# Nanobody Design Review: 6-Carboxy-5,6,7,8-tetrahydropterin Synthase

The target is a bacterial 6-carboxy-5,6,7,8-tetrahydropterin synthase, an enzyme of the pathway to queuosine and related 7-deazapurines. The binder is a nanobody. Everything here about structure and binding comes from computer prediction; nothing has been measured at the bench.

Target sequence: MPGKWKLTIAQEFSASHQLRNYCGKCENMHGHNFGVEVVVEGDTLDPEVQYLVDFKTLKGMTKSVLERLDHTHLNEVECFKEINPSSENLAMFIYRNLKAGMPENVSLVEVSVSENNTSKATYWEE

Starting binder sequence: EVQLVESGGGLVQAGGSLRLSCVASGIDISFNGMAWYRQPPGNERDWVATIIADYKNYADSVKGRFTVSRDNAKNTLYLQMNSLEPEDTATYYCWDAWRQIWGQGTLVTVSS

The two are predicted to dock like this:
């Protein structure tokens, strides 16, 4: 009955977005520094170095996903032409791309996206 | 409509090489994470390789022999397979991570 480890990294990217059909304020383009948290888990460490996954690797693959979003207007990004680039949908997009690249011994637990330090949206799949 | 069409499969002798292609339409593959999977006869689909921007990752069974790449101008994903073994015999599928869409597959048979 071995325990498990969770590893968490945080990164950010800057982009603008509009939430289509939002009526509280007039639908307007906003710029944000989006915070991104990635949580992975596993039960098998490297036999020599004894990490679950190198943090540099996890950060590097996360950066590869985020660089497609960074410094863009998210509404014009191909995958967000059909859905709003909300924090929820950004979390789902980042999750799905990262899941595809996970090492075999590592499971992606969740991805969170925040527009500020008081609210975040978290996406996961079972 | 998004479609992924694999090609380049065929019969090859052990030790040989083969290059698979996956041409995408209705989607710009330069943006999303893309992957190759394979389904050996009578078995489940196994992950082979993933490419996300410049990040590449491979299943342990193919590391050092297979290379994933893409040509954004042709909207095409590639799998270069070297030093092929009979155990590499499978139908190979490309997969788009965002829309979770599969291609139709291309059969690779490696003979001894």
């Amino acid at each position: 009955m071995p325990g498990k480890w969770k590893l968490t990294i945080a990164q950010e990217f800057s982009a603008s977005h509009q939430l289509r059909n939002y009526c509280g304020k007039c639908e307007n383009m906003h710029g944000h520094n989006f915070g991104v948290e990635v949580v992975v888990e596993g039960d098998t460490l490297d036999p020599e170095v004894q990490y679950l996954v190198d943090f540099k690797t996890l950060k590097g693959m996360t950066k590869s996903v985020l660089e497609r979003l960074d410094h863009t207007h998210l509404n014009e990004v191909e995958c967000f032409k059909e859905i709003n680039p909300s924090s929820e949908n950004l979390a789902m997009f980042i999750y799905r791309n990262l899941k595809a690249g996970m090492p075999e011994n590592v499971s992606l637990v969740e991805v969170s996206v925040s527009e500020n330090n008081t609210s975040k949206a978290t996406y996961w799949e079972e | 409509e998004v479609q992924l069409v694999e090609s380049g499969g065929g019969l090859v002798q052990a030790g040989g090489s083969l290059r698979l292609s996956c041409v995408a339409s209705g989607i710009d593959i330069s943006f999303n994470g893309m992957a190759w999977y394979r389904q050996p006869p009578g078995n489940e689909r196994d992950w082979v390789a993933t490419i996300i921007a410049d990040y590449k990752n491979y299943a342990d069974s193919v590391k050092g022999r297979f290379t994933v790449s893409r040509d954004n101008a042709k909207n095409t994903l590639y799998l270069q397979m070297n030093s092929l073994e009979p155990e590499d015999t499978a139908t190979y599928y490309c997969w788009d991570a965002w829309r979770q869409i599969w291609g139709q597959g291309t059969l690779v048979t490696v003979s001894s």

Numbering is sequential along each chain, so binder positions may differ from standard antibody schemes.

## The site and the starting contacts

The target offers two helical stretches and a nearby loop. One helix presents Met61, Ser64, Val65 and Arg68; the other runs from Met92 and Phe93 through Arg96 and Asn97 towards Ala100 and Gly101. The loop contributes Glu78, Cys79 and Ile83. The surface is therefore greasy in patches, with charges around them.

In the starting binder, CDR1 lies near Arg68, Cys79 and Phe93, with the backbone of Gly33 hydrogen-bonded to target Asn97. In CDR2, Ile52 and Tyr55 meet the first helix, while the side chains of Thr50 and Asn57 hydrogen-bond to the backbone of Ala100 and Gly101. In CDR3, Trp98 covers Cys79, Ile83, Met92, Phe93 and Arg96, and Arg99 forms a salt bridge with Glu78.

## Ile52Leu

Binder Ile52, in CDR2, touches target Ser64 and Val65. This mutation keeps the side chain's size and greasiness but changes its branching.

The variant scores above the starting design, so Leu52 carries forward. It now reaches Met61, Val65, Asn97, Leu98 and Gly101, though Ser64 is lost. The broader nonpolar contact is a plausible reason for the predicted gain.

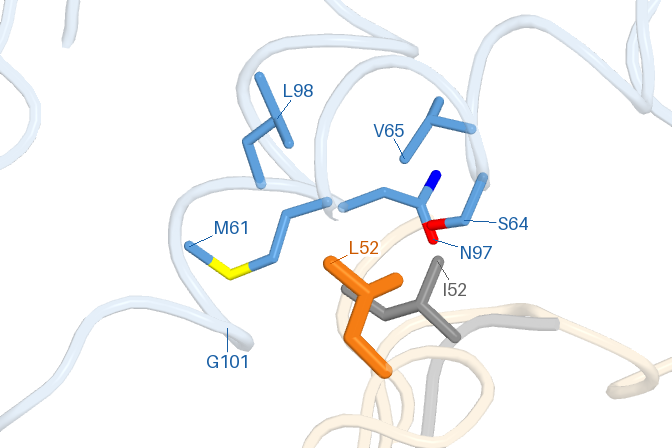
Ile52Leu, with the old side chain in gray, the new one in orange and target residues Met61, Ser64, Val65, Asn97, Leu98 and Gly101 in blue. Throughout, dashed lines are the polar contacts of just the one model drawn; only those that persist from model to model count as bonds in the text.

## Leu52Phe + Tyr55Val + Ala97Ile

Leu52 has the contacts just described. Tyr55, also in CDR2, lies against target Thr57, Gly60 and Met61, while Ala97 in CDR3 makes only slight contact with Arg96 and Ala100. Two mutations add bulk and one removes an aromatic ring.

The predicted effect is strongly negative, and the best design so far stands. The model no longer places the binder reliably, so new contacts cannot be read. Crowding at 52 or the lost ring at 55 could contribute, but the variant does not separate them.

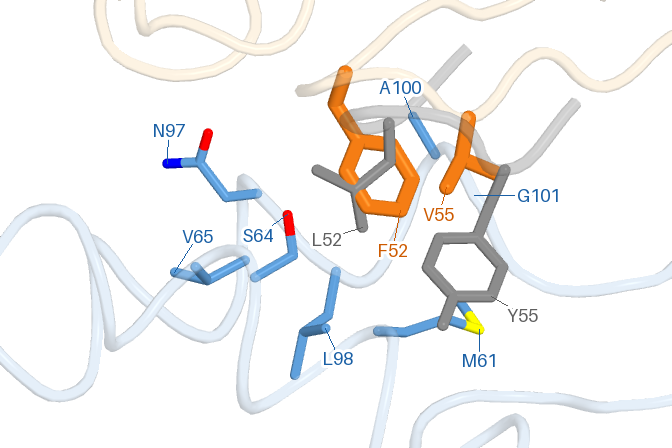
Leu52Phe and Tyr55Val beside target Met61, Ser64, Val65, Asn97, Leu98, Ala100 and Gly101.

## Asn32Asp + Thr50Trp + Gln100Asp

Asn32 in CDR1 hydrogen-bonds to target Arg68. Thr50 in CDR2 holds the backbone of Ala100, and Gln100 in CDR3 hydrogen-bonds to Arg96. The mutations introduce two acids and a large aromatic.

This variant falls far below the best design so far and is set aside. Asp32 does gain a salt bridge with Arg68, and Trp50 covers Met61, Ala100 and Gly101. But the hydrogen bonds from positions 50 and 100 vanish, and Leu52 loses Met61 and Asn97. Trp50 may simply be too large here, though the three mutations are not tested apart.

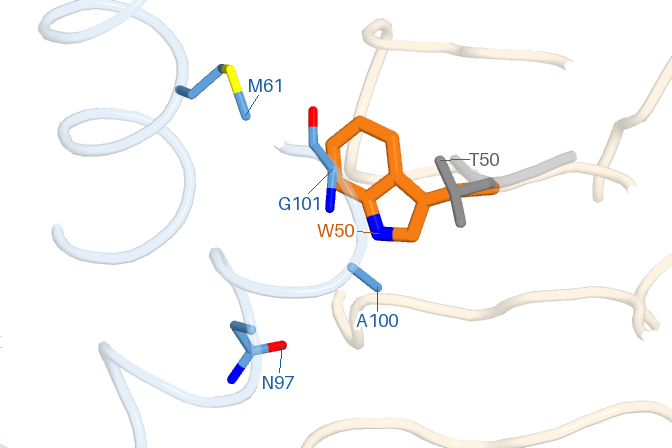
Thr50Trp beside target Met61, Asn97, Ala100 and Gly101.

## Asn57Thr

Asn57, at the end of CDR2, uses its side chain to hydrogen-bond to the backbone of target Gly101. Threonine is smaller but still polar.

The variant scores level with the best design so far, and the mutation is not carried forward. Thr57 keeps the hydrogen bond, which probably explains the tolerance. Elsewhere, Phe31 gains Val77 and Cys79, while Leu52 loses Gly101.

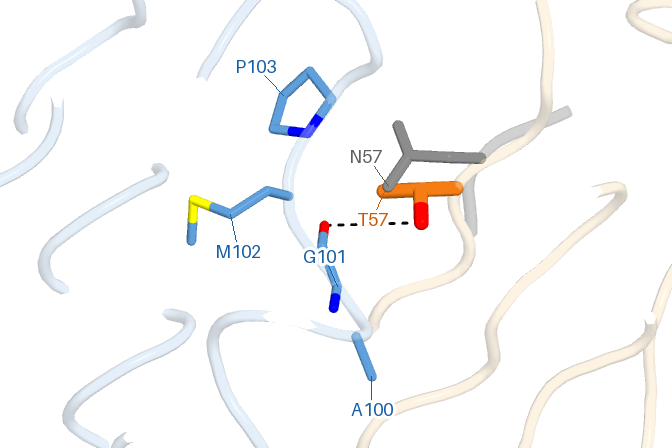
Asn57Thr beside target Ala100, Gly101, Met102 and Pro103.

## Tyr55Arg

Tyr55 rests on target Thr57, Gly60 and Met61. Here it alone changes, from an aromatic side chain to a long, positively charged one.

The variant scores below the best design so far, which remains in place. Arg55 still meets Gly60 and Met61 but gives up Thr57, and neighbouring Leu52 loses Met61, Leu98 and Gly101. A charged side chain is probably a poorer partner than tyrosine for this partly greasy patch.

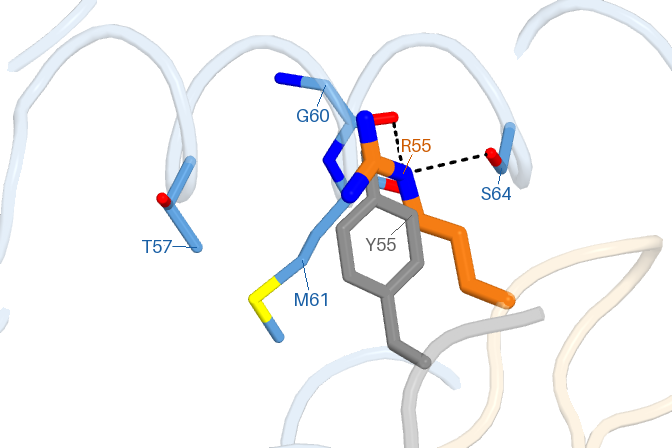
Tyr55Arg beside target Thr57, Gly60, Met61 and Ser64.

## Gly33Asp

Gly33 in CDR1 has no side chain; its backbone hydrogen-bonds to target Asn97. The mutation adds a charged group at this close approach.

The predicted effect is strongly negative, and Gly33 stays. The binder's placement becomes too uncertain to list contacts. With only this residue changed, the likely problem is a bulkier, charged side chain where there was almost no space to fill.

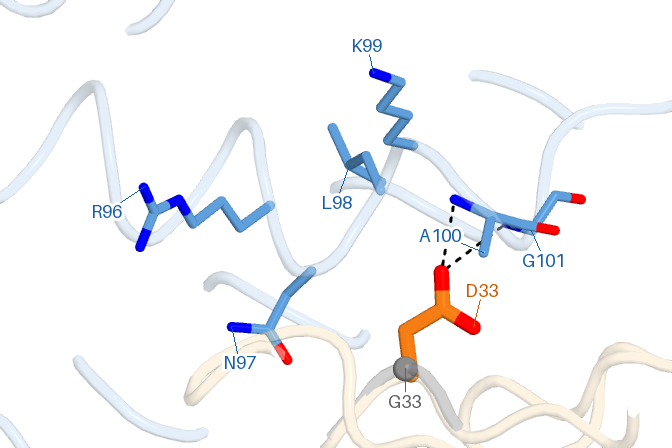
Gly33Asp beside target Arg96, Asn97, Leu98, Lys99, Ala100 and Gly101.

## Trp98Phe + Arg99Tyr + Gln100Arg

All three lie in CDR3. Trp98 covers target Cys79, Ile83, Met92, Phe93 and Arg96, Arg99 pairs with Glu78, and Gln100 hydrogen-bonds to Arg96.

Overall the variant matches the best design so far, with no gain to carry forward. Phe98 keeps every Trp98 contact except Ile83, and Tyr99 trades the salt bridge for contact with Cys79. Arg100 pairs with Glu125 but also sits near the like charges of Arg96 and Lys99, so its gains and costs may offset each other.

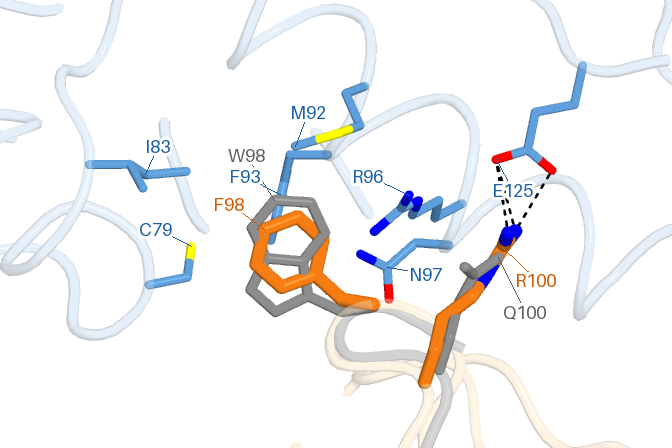
Trp98Phe and Gln100Arg beside target Cys79, Ile83, Met92, Phe93, Arg96, Asn97 and Glu125.

## Trp98Phe

Now the Trp98 mutation stands alone. The question is whether a smaller aromatic can fill the same greasy area.

There is essentially no predicted change, and Trp98 is retained. Phe98 loses Ile83 but keeps Cys79, Met92, Phe93 and Arg96, along with the hydrogen bond from its own backbone to Arg96. Retained aromatic character probably makes up for the smaller size.

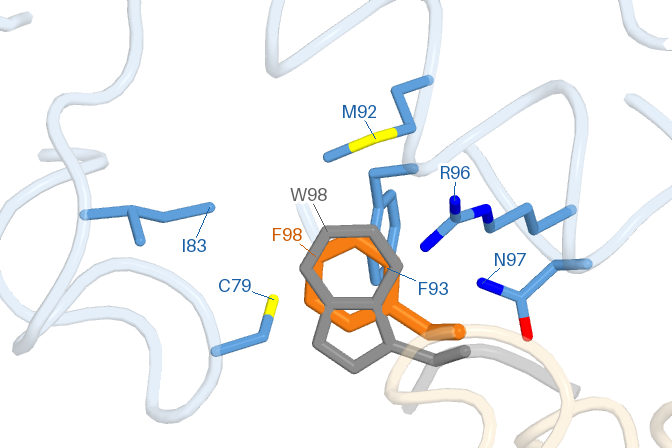
Trp98Phe beside target Cys79, Ile83, Met92, Phe93, Arg96 and Asn97.

## Leu52Ile + Tyr58Arg + Trp98Leu

Leu52 returns to the starting isoleucine. Tyr58 in CDR2 only grazes target Glu104, and Trp98 swaps its aromatic side chain for an aliphatic one.

The variant scores far below the best design so far and is dropped. Ile52 holds its neighbours only loosely, and Arg58 finds no lasting partner despite the nearby acid. Leu98 keeps Cys79 and Phe93 but loses Ile83, Met92 and the side-chain contact with Arg96. Weaker greasy contact at 52 and 98 is a reasonable suspect; the share of each is unknown.

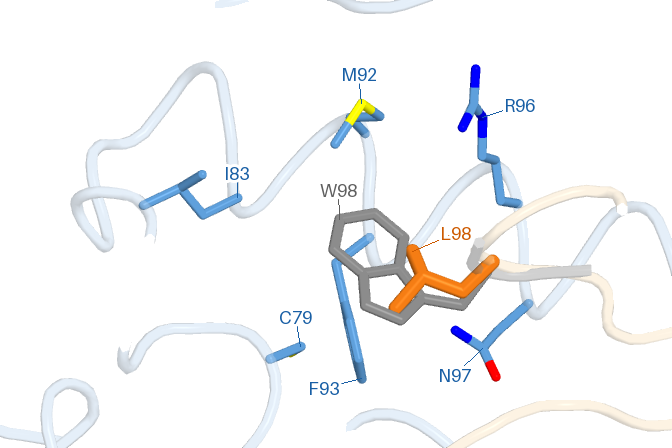
Trp98Leu beside target Cys79, Ile83, Met92, Phe93, Arg96 and Asn97.

## Gly33Arg + Leu52Ile + Ala53Phe

Gly33 makes its backbone hydrogen bond to target Asn97, Leu52 spans the two helices, and Ala53 lightly meets Ser64. This variant adds two large side chains and again restores Ile52.

The predicted effect is strongly negative, leaving the best design so far unchanged. No dependable placement emerges, so no contacts can be assigned. Added bulk at 33 and 53 may be hard to accommodate, but the result belongs to the combination.

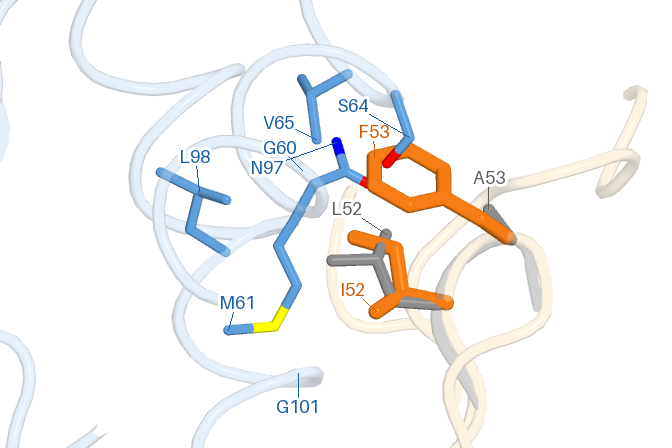
Leu52Ile and Ala53Phe, laid onto the earlier design's pose, beside target Gly60, Met61, Ser64, Val65, Asn97, Leu98 and Gly101.

## Asp28Thr + Gly33Ala + Asn57Thr

Asp28 in CDR1 sits against target Glu78, an acid beside an acid. Gly33 contacts Asn97 through its backbone, and Asn57 hydrogen-bonds to the backbone of Gly101.

This variant scores above the best design so far, so all three mutations join Leu52 in the new best. Thr28 hydrogen-bonds to Glu78, Ala33 keeps its backbone bond while adding contact with Asn97, and Thr57 keeps its bond and also touches Gly101. Removing the negative charge near Glu78 may help, but the gain cannot be divided among the three.

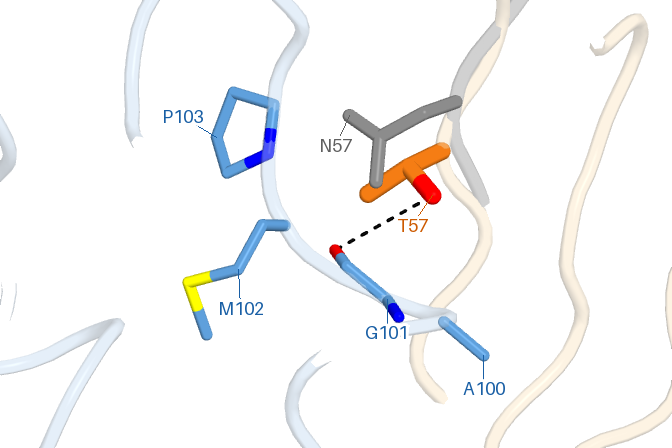
Asn57Thr beside target Ala100, Gly101, Met102 and Pro103.

## Thr57Tyr

Thr57 now both touches target Gly101 and hydrogen-bonds to its backbone. Tyrosine adds a large ring.

The variant scores below the best design so far, and Thr57 stays. Tyr57 covers Met61 and Gly101 but loses the hydrogen bond, while Leu52 and Tyr55 both lose Met61. The ring probably competes for space that its neighbours already use.

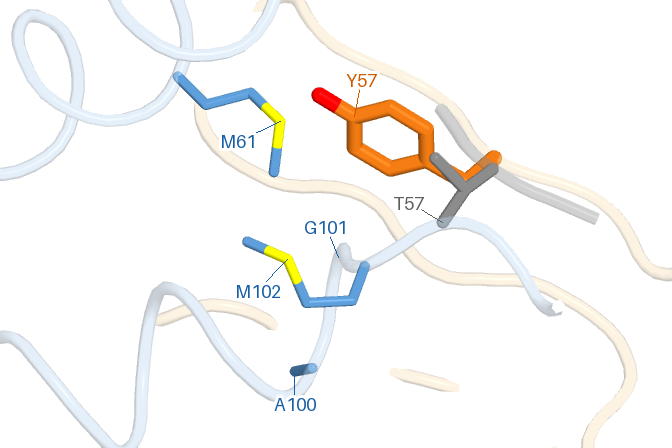
Thr57Tyr beside target Met61, Ala100, Gly101 and Met102.

## Tyr55Ser + Ala59Lys + Arg99Leu

Tyr55 covers target Thr57, Gly60 and Met61. Ala59 in CDR2 lies at the edge of Glu104, and Arg99 now makes only light contact with Glu78 and Cys79.

The predicted effect is negative, and none of the mutations is kept. Lys59 gains a salt bridge with Glu104, but Ser55 and Leu99 hold nothing steadily, and Thr57 loses Gly101. The new charge pair evidently does not offset the other changes; loss of the Tyr55 ring is a likely contributor.

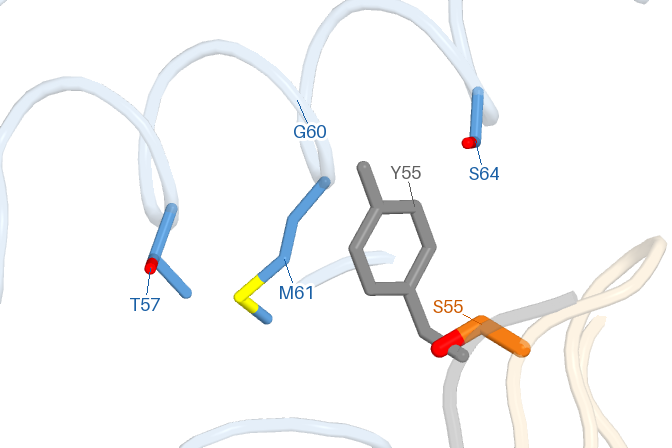
Tyr55Ser beside target Thr57, Gly60, Met61 and Ser64.

## Trp98Phe in the Thr28, Ala33, Leu52, Thr57 background

The same single mutation is now tried in the updated design, where Trp98 still covers target Cys79, Ile83, Met92, Phe93 and Arg96.

Again the variant scores about level, and Trp98 remains. Phe98 keeps Cys79, Met92, Phe93 and the backbone hydrogen bond to Arg96. Asn32 gains a hydrogen bond to Asn97, while Thr57 loses its contacts with Gly101, a mixed exchange consistent with little net change.

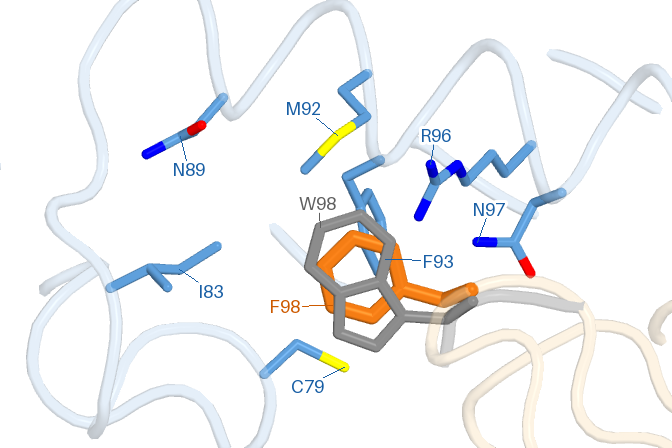
Trp98Phe beside target Cys79, Ile83, Asn89, Met92, Phe93, Arg96 and Asn97.

## Ile27Arg + Thr57Gln + Gln100His

Ile27 in CDR1 lies at the fringe of target Glu78. Thr57 holds Gly101, and Gln100 rests on Arg96.

The variant scores below the best design so far, which is unchanged. Arg27 forms salt bridges with Glu78 and Glu82, yet Thr28 loses its hydrogen bonds to Glu78. Gln57 keeps the bond to Gly101 but not the closer contact, and His100 still rests on Arg96. The new charge pairing may come at the expense of Thr28, though the contacts do not settle the cause.

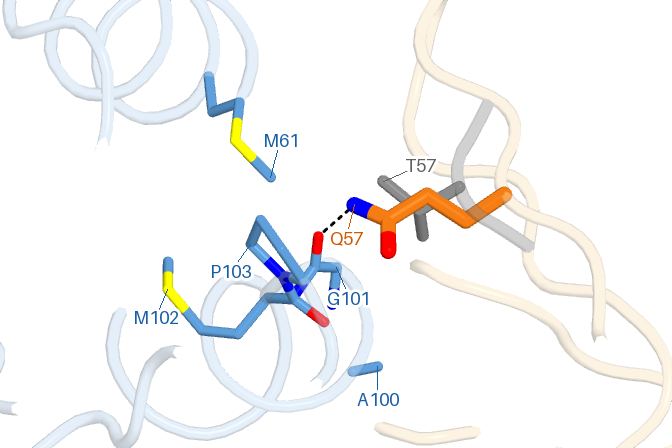
Thr57Gln beside target Met61, Ala100, Gly101, Met102 and Pro103.

## Ala53Ser

Ala53 in CDR2 has only faint contact with target Ser64 and Arg68. Serine adds a small polar group.

The predicted effect is neutral, so Ala53 stays. Ser53 has the same faint contacts, and such a small change at a lightly used position gives little reason to expect more.

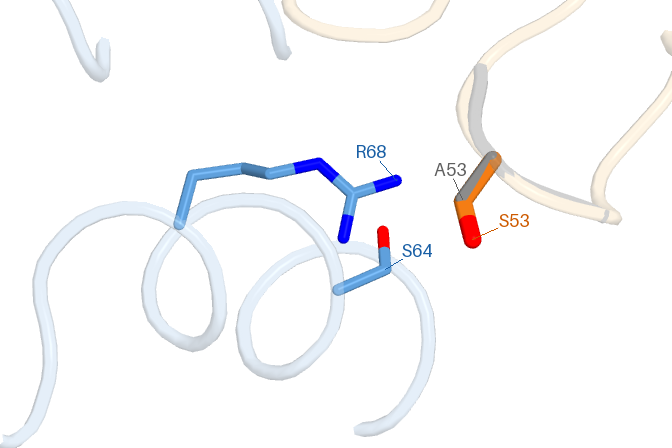
Ala53Ser beside target Ser64 and Arg68.

## Thr28Asn + Trp98Phe + Arg99Tyr

Thr28 hydrogen-bonds to target Glu78, Trp98 covers the greasy patch, and Arg99 lies lightly near Glu78 and Cys79.

This variant also scores about level and does not replace the best design so far. Asn28 loses the bonds to Glu78, but Ile27 moves against that residue, Tyr99 settles on Cys79 and Asn32 bonds to Asn97. These gains may balance the loss.

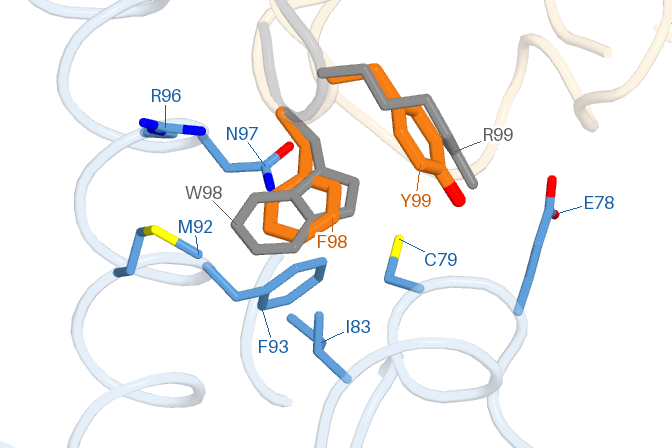
Trp98Phe and Arg99Tyr beside target Glu78, Cys79, Ile83, Met92, Phe93, Arg96 and Asn97.

## The final design

The overall best carries Asp28Thr, Gly33Ala, Ile52Leu and Asn57Thr, and is predicted to be far better than the start.

Final binder sequence: EVQLVESGGGLVQAGGSLRLSCVASGITISFNAMAWYRQPPGNERDWVATILADYKTYADSVKGRFTVSRDNAKNTLYLQMNSLEPEDTATYYCWDAWRQIWGQGTLVTVSS

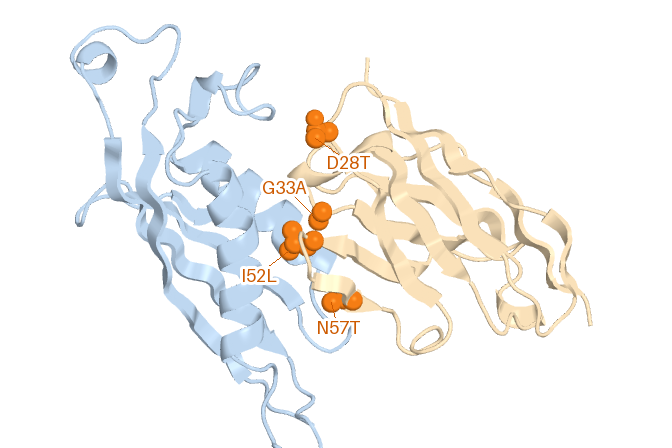
The whole final complex, with the target in pale blue, the binder in pale orange and the side chains that differ from the start as orange spheres.

## What this target wants from a binder

The predictions favor a greasy, well-fitted centre. Position 52 wants leucine, which reaches Met61 and Val65; isoleucine scores lower at the outset, and phenylalanine appears only in a failed combination. Position 55 favors tyrosine against Thr57, Gly60 and Met61: arginine alone is worse, and valine and serine occur only in losing combinations. Position 98 needs a large aromatic over Cys79, Met92 and Phe93. Tryptophan and phenylalanine score alike, while leucine is doubtful.

Around that centre, small side chains suit the close approaches. Position 33 accepts alanine within a winning combination, but aspartate alone is strongly unfavorable. Position 57 wants a small polar residue that can bond to the backbone of Gly101; asparagine and threonine are near equals, and tyrosine is worse. Threonine at 50 makes a similar bond to Ala100, and its replacement by tryptophan is tested only among other changes. Position 53 tolerates alanine or serine.

At the edges, charge deserves care. Near Glu78, an uncharged polar residue at position 28 looks preferable to aspartate, though that change never stands alone. New salt bridges at 27, 32 and 59 all appear in losing combinations, so a charge pair is no guarantee of a better prediction. The safest course is to preserve the central contacts first, then test edge mutations one at a time.